# Fitting a nanobody to a helix-turn-helix regulator

A tyrosine, with its broad aromatic ring and polar tip, stands out on one helix of this target, a helix-turn-helix transcriptional regulator from Paenibacillus. The binder was a 119-residue nanobody. All structures and outcomes here were computed, and no affinity was measured.

Target sequence, possibly a single domain of the protein: MTKPFRTWKDIKAELDYASETKKKAISFAAQLTNTILKRQHSYDISTADLANKAGVNAWEVEELKREDVIPSFDLLIKLAIALDVEFIIK

Starting nanobody: QVQLQESGGGLVQAGGSLRLSCAASGIDIADYAVAWYRQTPGKQRERIAIIIRRESTFYVDSVKGRFTISRDDAKNTMYLQMNSLIPEDTAVYYCNLKDIDPPDREEFWGRGTQVTVSS

Numbering runs sequentially along each chain and follows no antibody scheme. The tyrosine was the target's Tyr43, initially surrounded by the binder's Ala33, Ile50, Ile52, Lys98 and Pro103. All mutations were in the binder, and each mutant was compared with the parent, the best design up to that point.

## 1. Pro102Val

As a result of Pro102Val, predicted affinity toward the target was lost. This CDR3 proline had only grazed the target's Lys38, and valine made no lasting contact. The binder's Lys98 also came away from the target's Tyr43. Because proline restricts the backbone, it may have been shaping the loop for its neighbors.

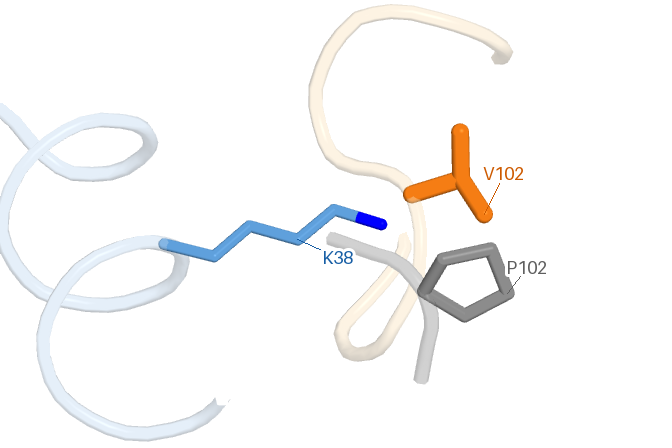
Pro102Val near the target's Lys38, with the old side chain in gray, the new one in orange and the target in blue. Here and below, any dashes link polar atoms that lie close in one sampled model; the text goes by what most predictions agree on, which may be fewer bonds.

## 2. Ala33Val

Ala33Val was assessed, and the verdict was a predicted loss. Both side chains at this CDR1 position rested against the target's Tyr43. Valine is bulkier, but the unchanged contacts did not explain the result.

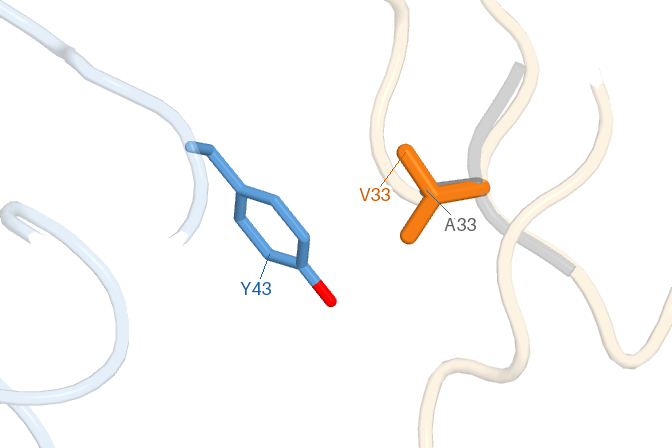
Ala33Val beside the target's Tyr43.

## 3. Phe58Val

With Phe58Val, affinity for the target was expected to decrease. The CDR2 phenylalanine had spanned the target's Ile45, Asp49, Lys53 and Leu83, whereas valine reached only Ile45 and Asp49. A ring can cover both hydrophobic residues and the carbon stems of charged ones. A new hydrogen bond from the binder's Tyr37 to the target's Asp44 apparently could not make up for the lost coverage.

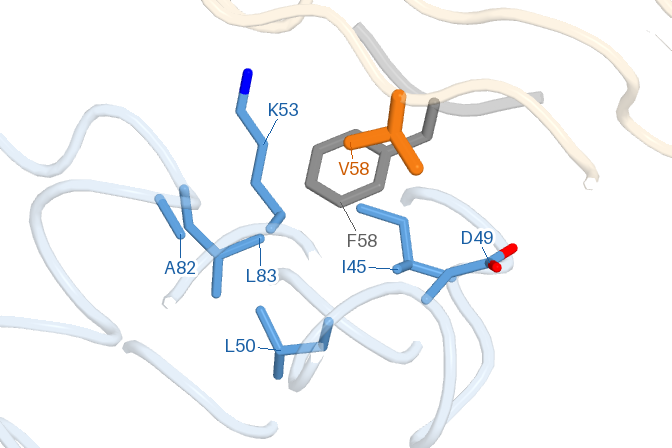
Phe58Val with the target's Ile45, Asp49, Leu50, Lys53, Ala82 and Leu83.

## 4. Lys98Tyr

Judged against the parent, Lys98Tyr conferred essentially no change in predicted binding. Tyrosine lay against the target's Tyr43 as the CDR3 lysine had, and the binder's Ile100 joined it. In CDR2, a backbone hydrogen bond to the target's Asp84 passed from Arg53 to Glu55, bringing like charges together, while some packing against the target's Asp84 and Glu86 disappeared. Gains and losses may have cancelled.

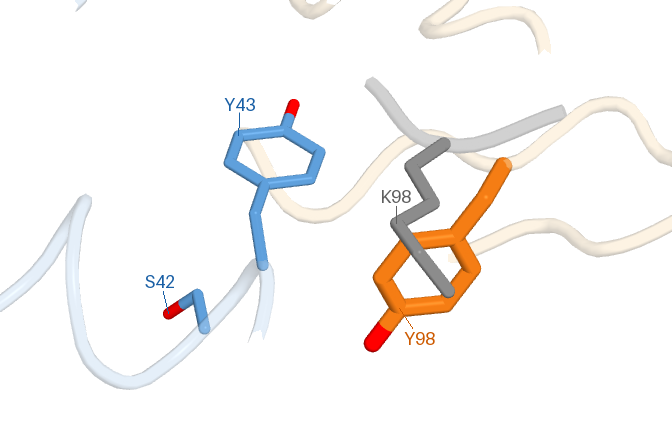
Lys98Tyr beside the target's Ser42 and Tyr43.

## 5. Ile50Leu, Arg53Pro and Asp99Glu

The Ile50Leu, Arg53Pro and Asp99Glu mutant was predicted to bind the target worse. The binder's residue 50 moved from the target's Tyr43 to Ile45. Its Arg53 had made a salt bridge with the target's Glu86 and a backbone hydrogen bond to Asp84; proline made neither and leaned on Tyr43 instead. Residue 99 lost its faint touch on Tyr43, and the binder's Asp101 lost a salt bridge to the target's Arg39. No single mutation could be blamed.

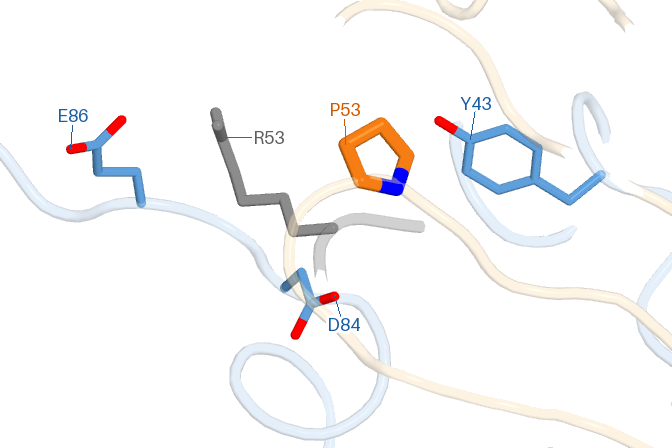
Arg53Pro with the target's Tyr43, Asp84 and Glu86.

## 6. Ile52Leu, Ser56Asn and Pro103Asp

As a result of Ile52Leu, Ser56Asn and Pro103Asp, predicted affinity was gained. In CDR2, Leu52 kept isoleucine's contacts with the target's Tyr43, Leu83 and Asp84. Ser56 had hydrogen-bonded to the target's Asp84 and Ala82 backbone, while Asn56 bonded to the backbone of Ile81 and Ala82. An amide suits such a spot, since the end of a helix exposes carbonyl groups.

In CDR3, residue 103 left the target's Ser42 and Tyr43 for a salt bridge with Lys38. The binder's Arg54 also paired with the target's Asp84, and its Tyr37 bonded to Asp44. The credit could not be divided, and all three mutations entered the new parent.

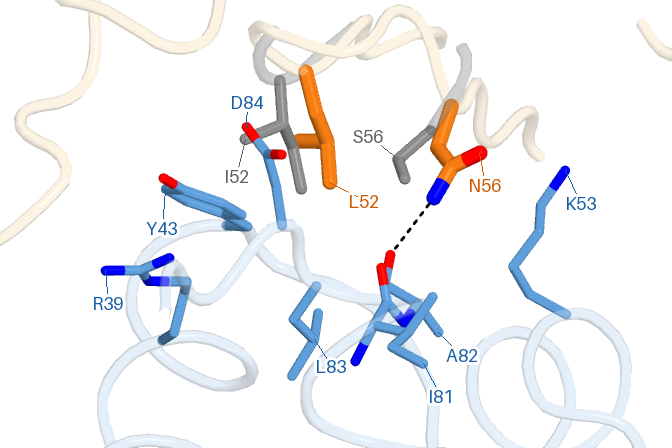
Ile52Leu and Ser56Asn with the target's Arg39, Tyr43, Lys53 and Ile81 through Asp84.

## 7. Arg53Lys, Lys98Tyr and Asp99Phe

Arg53Lys, Lys98Tyr and Asp99Phe were assessed together, and the verdict was a large predicted loss. In the parent, the binder's Arg53 engaged the target's Asp84 and Glu86, and its Lys98 lay along Ser42 and Tyr43, bonding to the Ser42 backbone. Asp99 only brushed Tyr43. The mutant could not be placed reliably on the target, so its contacts offered no explanation. Lys98Tyr had been neutral alone, but in a different parent.

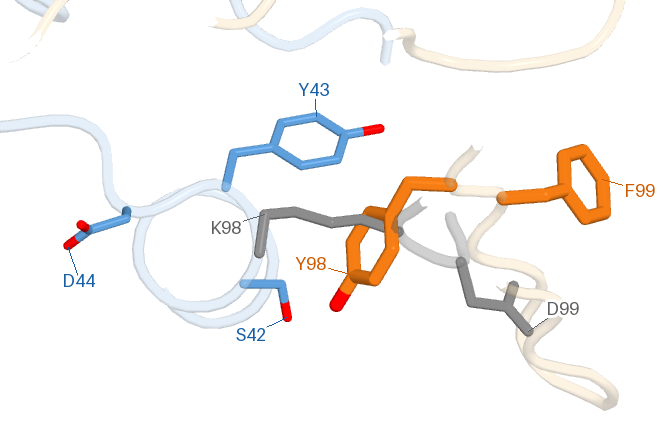
Lys98Tyr and Asp99Phe near the target's Ser42, Tyr43 and Asp44.

## 8. Ile50Trp

With Ile50Trp, affinity was expected to decrease sharply. The CDR2 isoleucine had sat against the target's Tyr43, and the mutant yielded no trustworthy binding arrangement. The large indole ring probably did not fit the space beside the tyrosine.

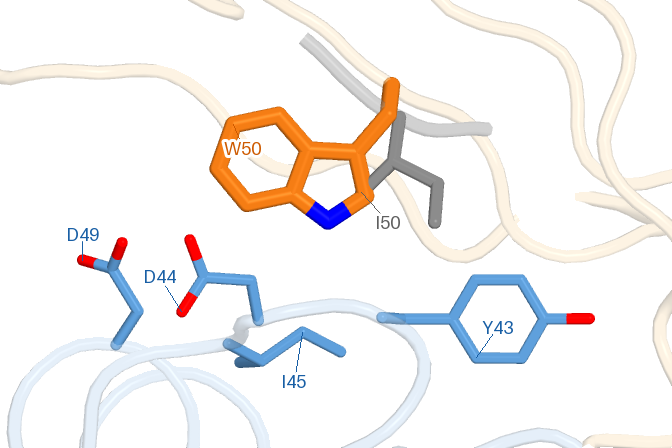
Ile50Trp with the target's Tyr43, Asp44, Ile45 and Asp49.

## 9. Ile100Arg

Judged against the parent, Ile100Arg conferred improved predicted binding. This CDR3 position kept its backbone hydrogen bond to the target's Arg39, and the long, positive side chain added a salt bridge to the target's Glu86. That pairing, impossible for isoleucine, was a plausible source of the gain. Arg100 was carried forward.

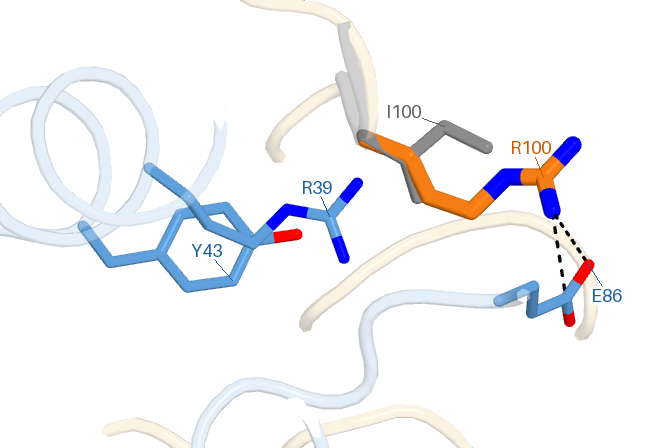
Ile100Arg with the target's Arg39, Tyr43 and Glu86.

## 10. Ala30Asn, Ala33Val and Arg53Ser

The Ala30Asn, Ala33Val and Arg53Ser mutant was predicted to bind the target better. Residue 30 in CDR1 made no persistent contact before or after, and residue 33 stayed against the target's Tyr43. The binder's Ser53 gave up arginine's salt bridge to the target's Glu86 and just reached Asp84. Salt bridges from the binder's Arg54 to Asp84 and Arg100 to Glu86 vanished too, so the contacts did not account for the gain.

All three mutations joined the parent. Ala33Val had been unfavorable alone, so either its effect depended on context or its companions outweighed it.

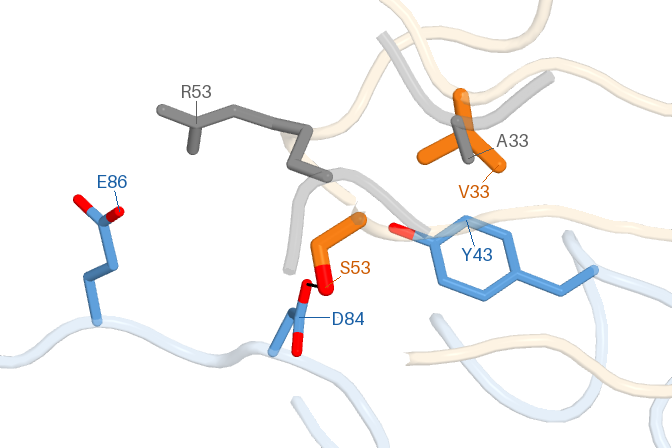
Arg53Ser and Ala33Val with the target's Tyr43, Asp84 and Glu86.

## 11. Thr57Ile, Asp99Pro and Pro102Val

As a result of Thr57Ile, Asp99Pro and Pro102Val, predicted affinity was neither gained nor lost. The binder's residue 57 lost its backbone hydrogen bond to the target's Lys53, though its Glu55 formed one. Pro99 made a backbone bond to the target's Tyr43, and Val102 extended proline's contacts with the target's Lys38 and Arg39 to Ser42 and Tyr43. Meanwhile the binder's Leu52 left the target's Asp84, and its Lys98 no longer lay against Ser42. The trade seemed even, and the parent was retained.

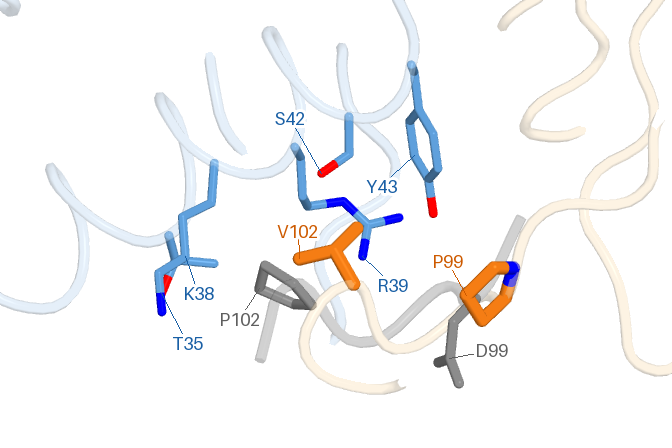
Pro102Val and Asp99Pro with the target's Thr35, Lys38, Arg39, Ser42 and Tyr43.

## 12. Leu52Phe

Leu52Phe was assessed, and the verdict was a large predicted loss. Phenylalanine kept leucine's contacts with the target's Tyr43, Leu83 and Asp84 and even added Ile45. However, the binder's framework Tyr37 and Arg47 lost contacts with the target's Asp44, and its Lys98 lost the bond to the Ser42 backbone. The ring may have wedged the surfaces apart, gaining local contact at the expense of the overall fit.

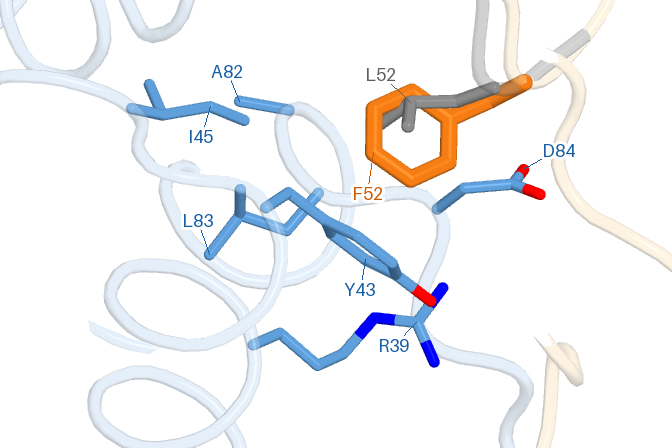
Leu52Phe among the target's Arg39, Tyr43, Ile45, Ala82, Leu83 and Asp84.

## 13. Asn56Ser

With the reversion Asn56Ser, affinity was expected to fall steeply. In this parent, asparagine hydrogen-bonded to both the target's Ala82 backbone and Asp84, but serine held only Ala82. The binder's Leu52 also lost Asp84, and its Tyr37 and Arg47 loosened from the target's Asp44. Serine had reached both partners in the starting design, so the longer amide seemed to matter for how this particular parent sat.

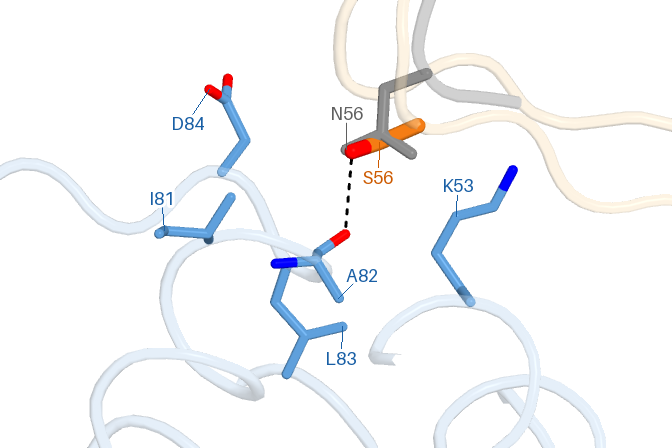
Asn56Ser with the target's Lys53, Ile81, Ala82, Leu83 and Asp84.

## 14. Arg100Pro

Judged against the parent, Arg100Pro conferred diminished predicted binding. By now the binder's Arg100 made backbone hydrogen bonds to the target's Arg39 and Tyr43, and proline kept only the bond to Arg39. Proline lacks a backbone NH and restricts loop shape, either of which could have mattered, as could the loss of the positive charge.

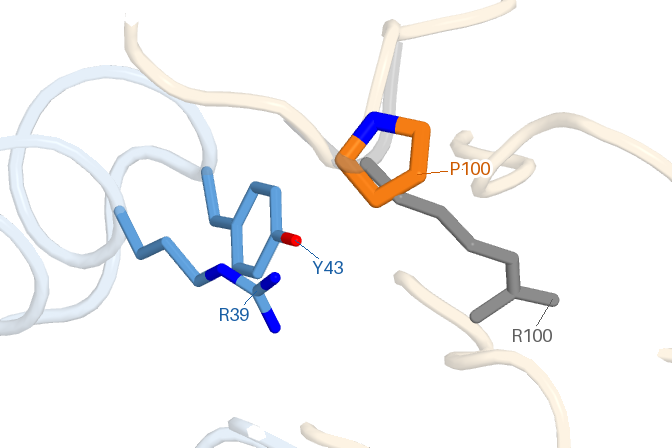
Arg100Pro beside the target's Arg39 and Tyr43.

## 15. Asp103Gln

The Asp103Gln mutant was predicted to bind the target about as well. Neutral glutamine lost the salt bridge to the target's Lys38 and found no stable partner, while the binder's Pro102 gained contact with Ser42. The bridge appeared dispensable, as ion pairs open to water often are. The parent kept Asp103.

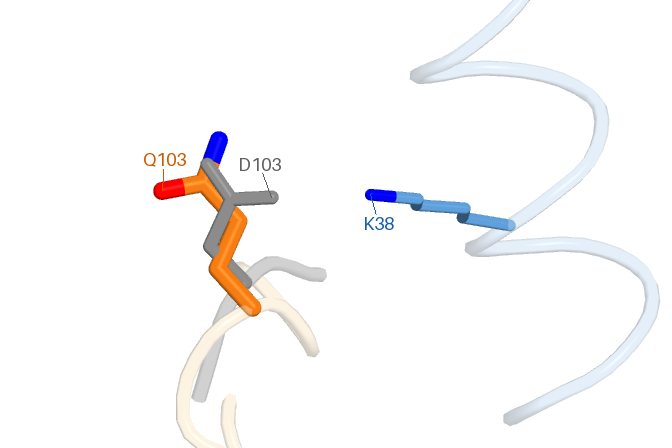
Asp103Gln near the target's Lys38.

## 16. Asp99Pro

As a result of Asp99Pro, predicted affinity was gained. Neither side chain did more than skim the target's Tyr43, but the binder's Pro102 now settled against the target's Ser42, and its Asp103 against Lys38. Proline may have steadied CDR3 in a useful shape. Previously part of a neutral combination, it now entered the parent on its own.

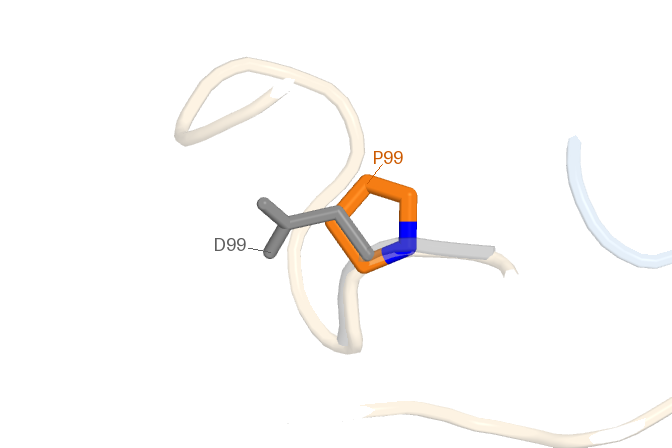
Asp99Pro, with no target residue near enough to be drawn.

## 17. Leu52Tyr

Leu52Tyr was assessed, and the verdict was a large predicted loss. Leucine had nestled among the target's Tyr43, Leu83 and Asp84, and with tyrosine no reliable complex emerged. Together with the phenylalanine result, this suggested a space suited to a branched aliphatic side chain and too tight for a ring.

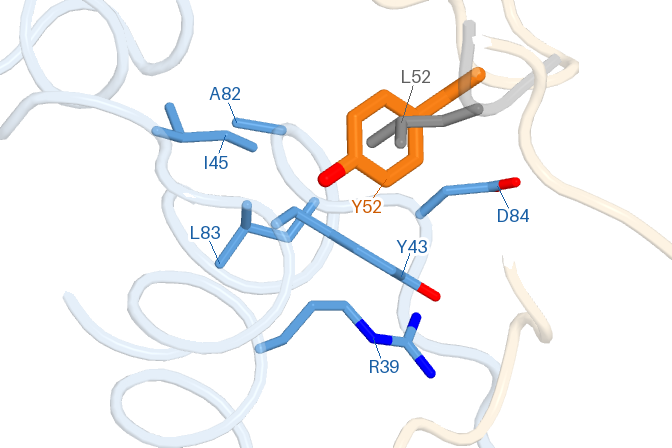
Leu52Tyr among the target's Arg39, Tyr43, Ile45, Ala82, Leu83 and Asp84.

## 18. Val33Ala, Asn56Ser and Arg100Val

With Val33Ala, Asn56Ser and Arg100Val, affinity was expected to decrease. Ala33 still touched the target's Tyr43, but Ser56 lost asparagine's hydrogen bonds to the target's Ala82 and Asp84, and Val100 lost the backbone bond to Tyr43. The binder's Ser53 and Pro102 shed contacts too, while its Arg54 and Asp101 gained some. The result agreed with the earlier single mutants at positions 56 and 100, without isolating a cause.

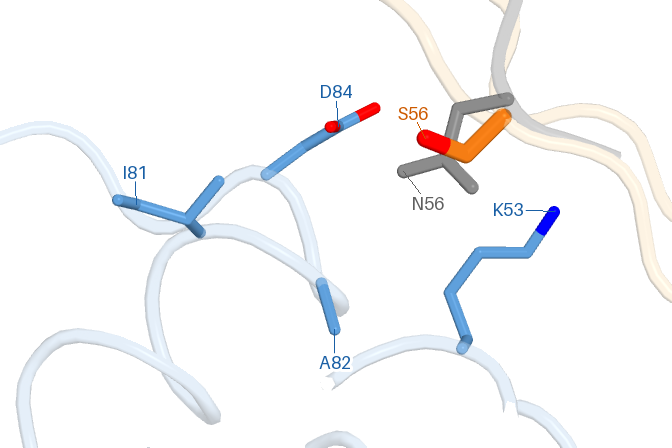
Asn56Ser with the target's Lys53, Ile81, Ala82 and Asp84.

## The resulting design

The best design was mutant 16, carrying Ala30Asn, Ala33Val, Ile52Leu, Arg53Ser, Ser56Asn, Asp99Pro, Ile100Arg and Pro103Asp. It was predicted to bind far better than the starting nanobody, with a confidently modelled interface.

Final sequence: QVQLQESGGGLVQAGGSLRLSCAASGIDINDYVVAWYRQTPGKQRERIAIILSRENTFYVDSVKGRFTISRDDAKNTMYLQMNSLIPEDTAVYYCNLKPRDPDDREEFWGRGTQVTVSS

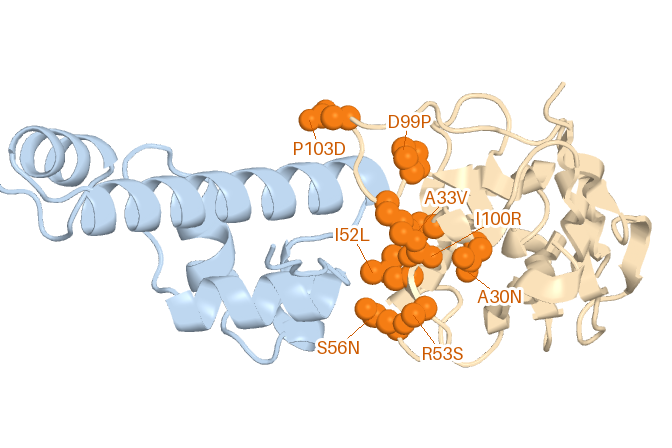
The whole final complex, with the target in pale blue, the binder in pale orange and side chains that differ from the start as orange spheres.

## What this target wants from a binder

The predictions favored surrounding the target's Tyr43 with modest aliphatic side chains, notably the binder's Ile50 and Leu52, alongside residue 33 and the stem of Lys98. Aromatic rings at 50 or 52 were strongly disfavored. A ring was preferred to valine at binder position 58, across the target's Ile45, Asp49 and Lys53.

Around that core, the predictions favored Asn56 bonding to the target's Ala82 and Asp84, and an undisturbed framework contact from Tyr37 and Arg47 to the target's Asp44. In CDR3 they favored proline at 99 and arginine at 100, with the loop lying along the target's Lys38-to-Tyr43 helix. Serine at 56 and proline at 100 were changes to avoid. Salt bridges from binder positions 53 and 103 appeared optional, and a close fit with well-placed hydrogen bonds seemed the better guide to predicted binding.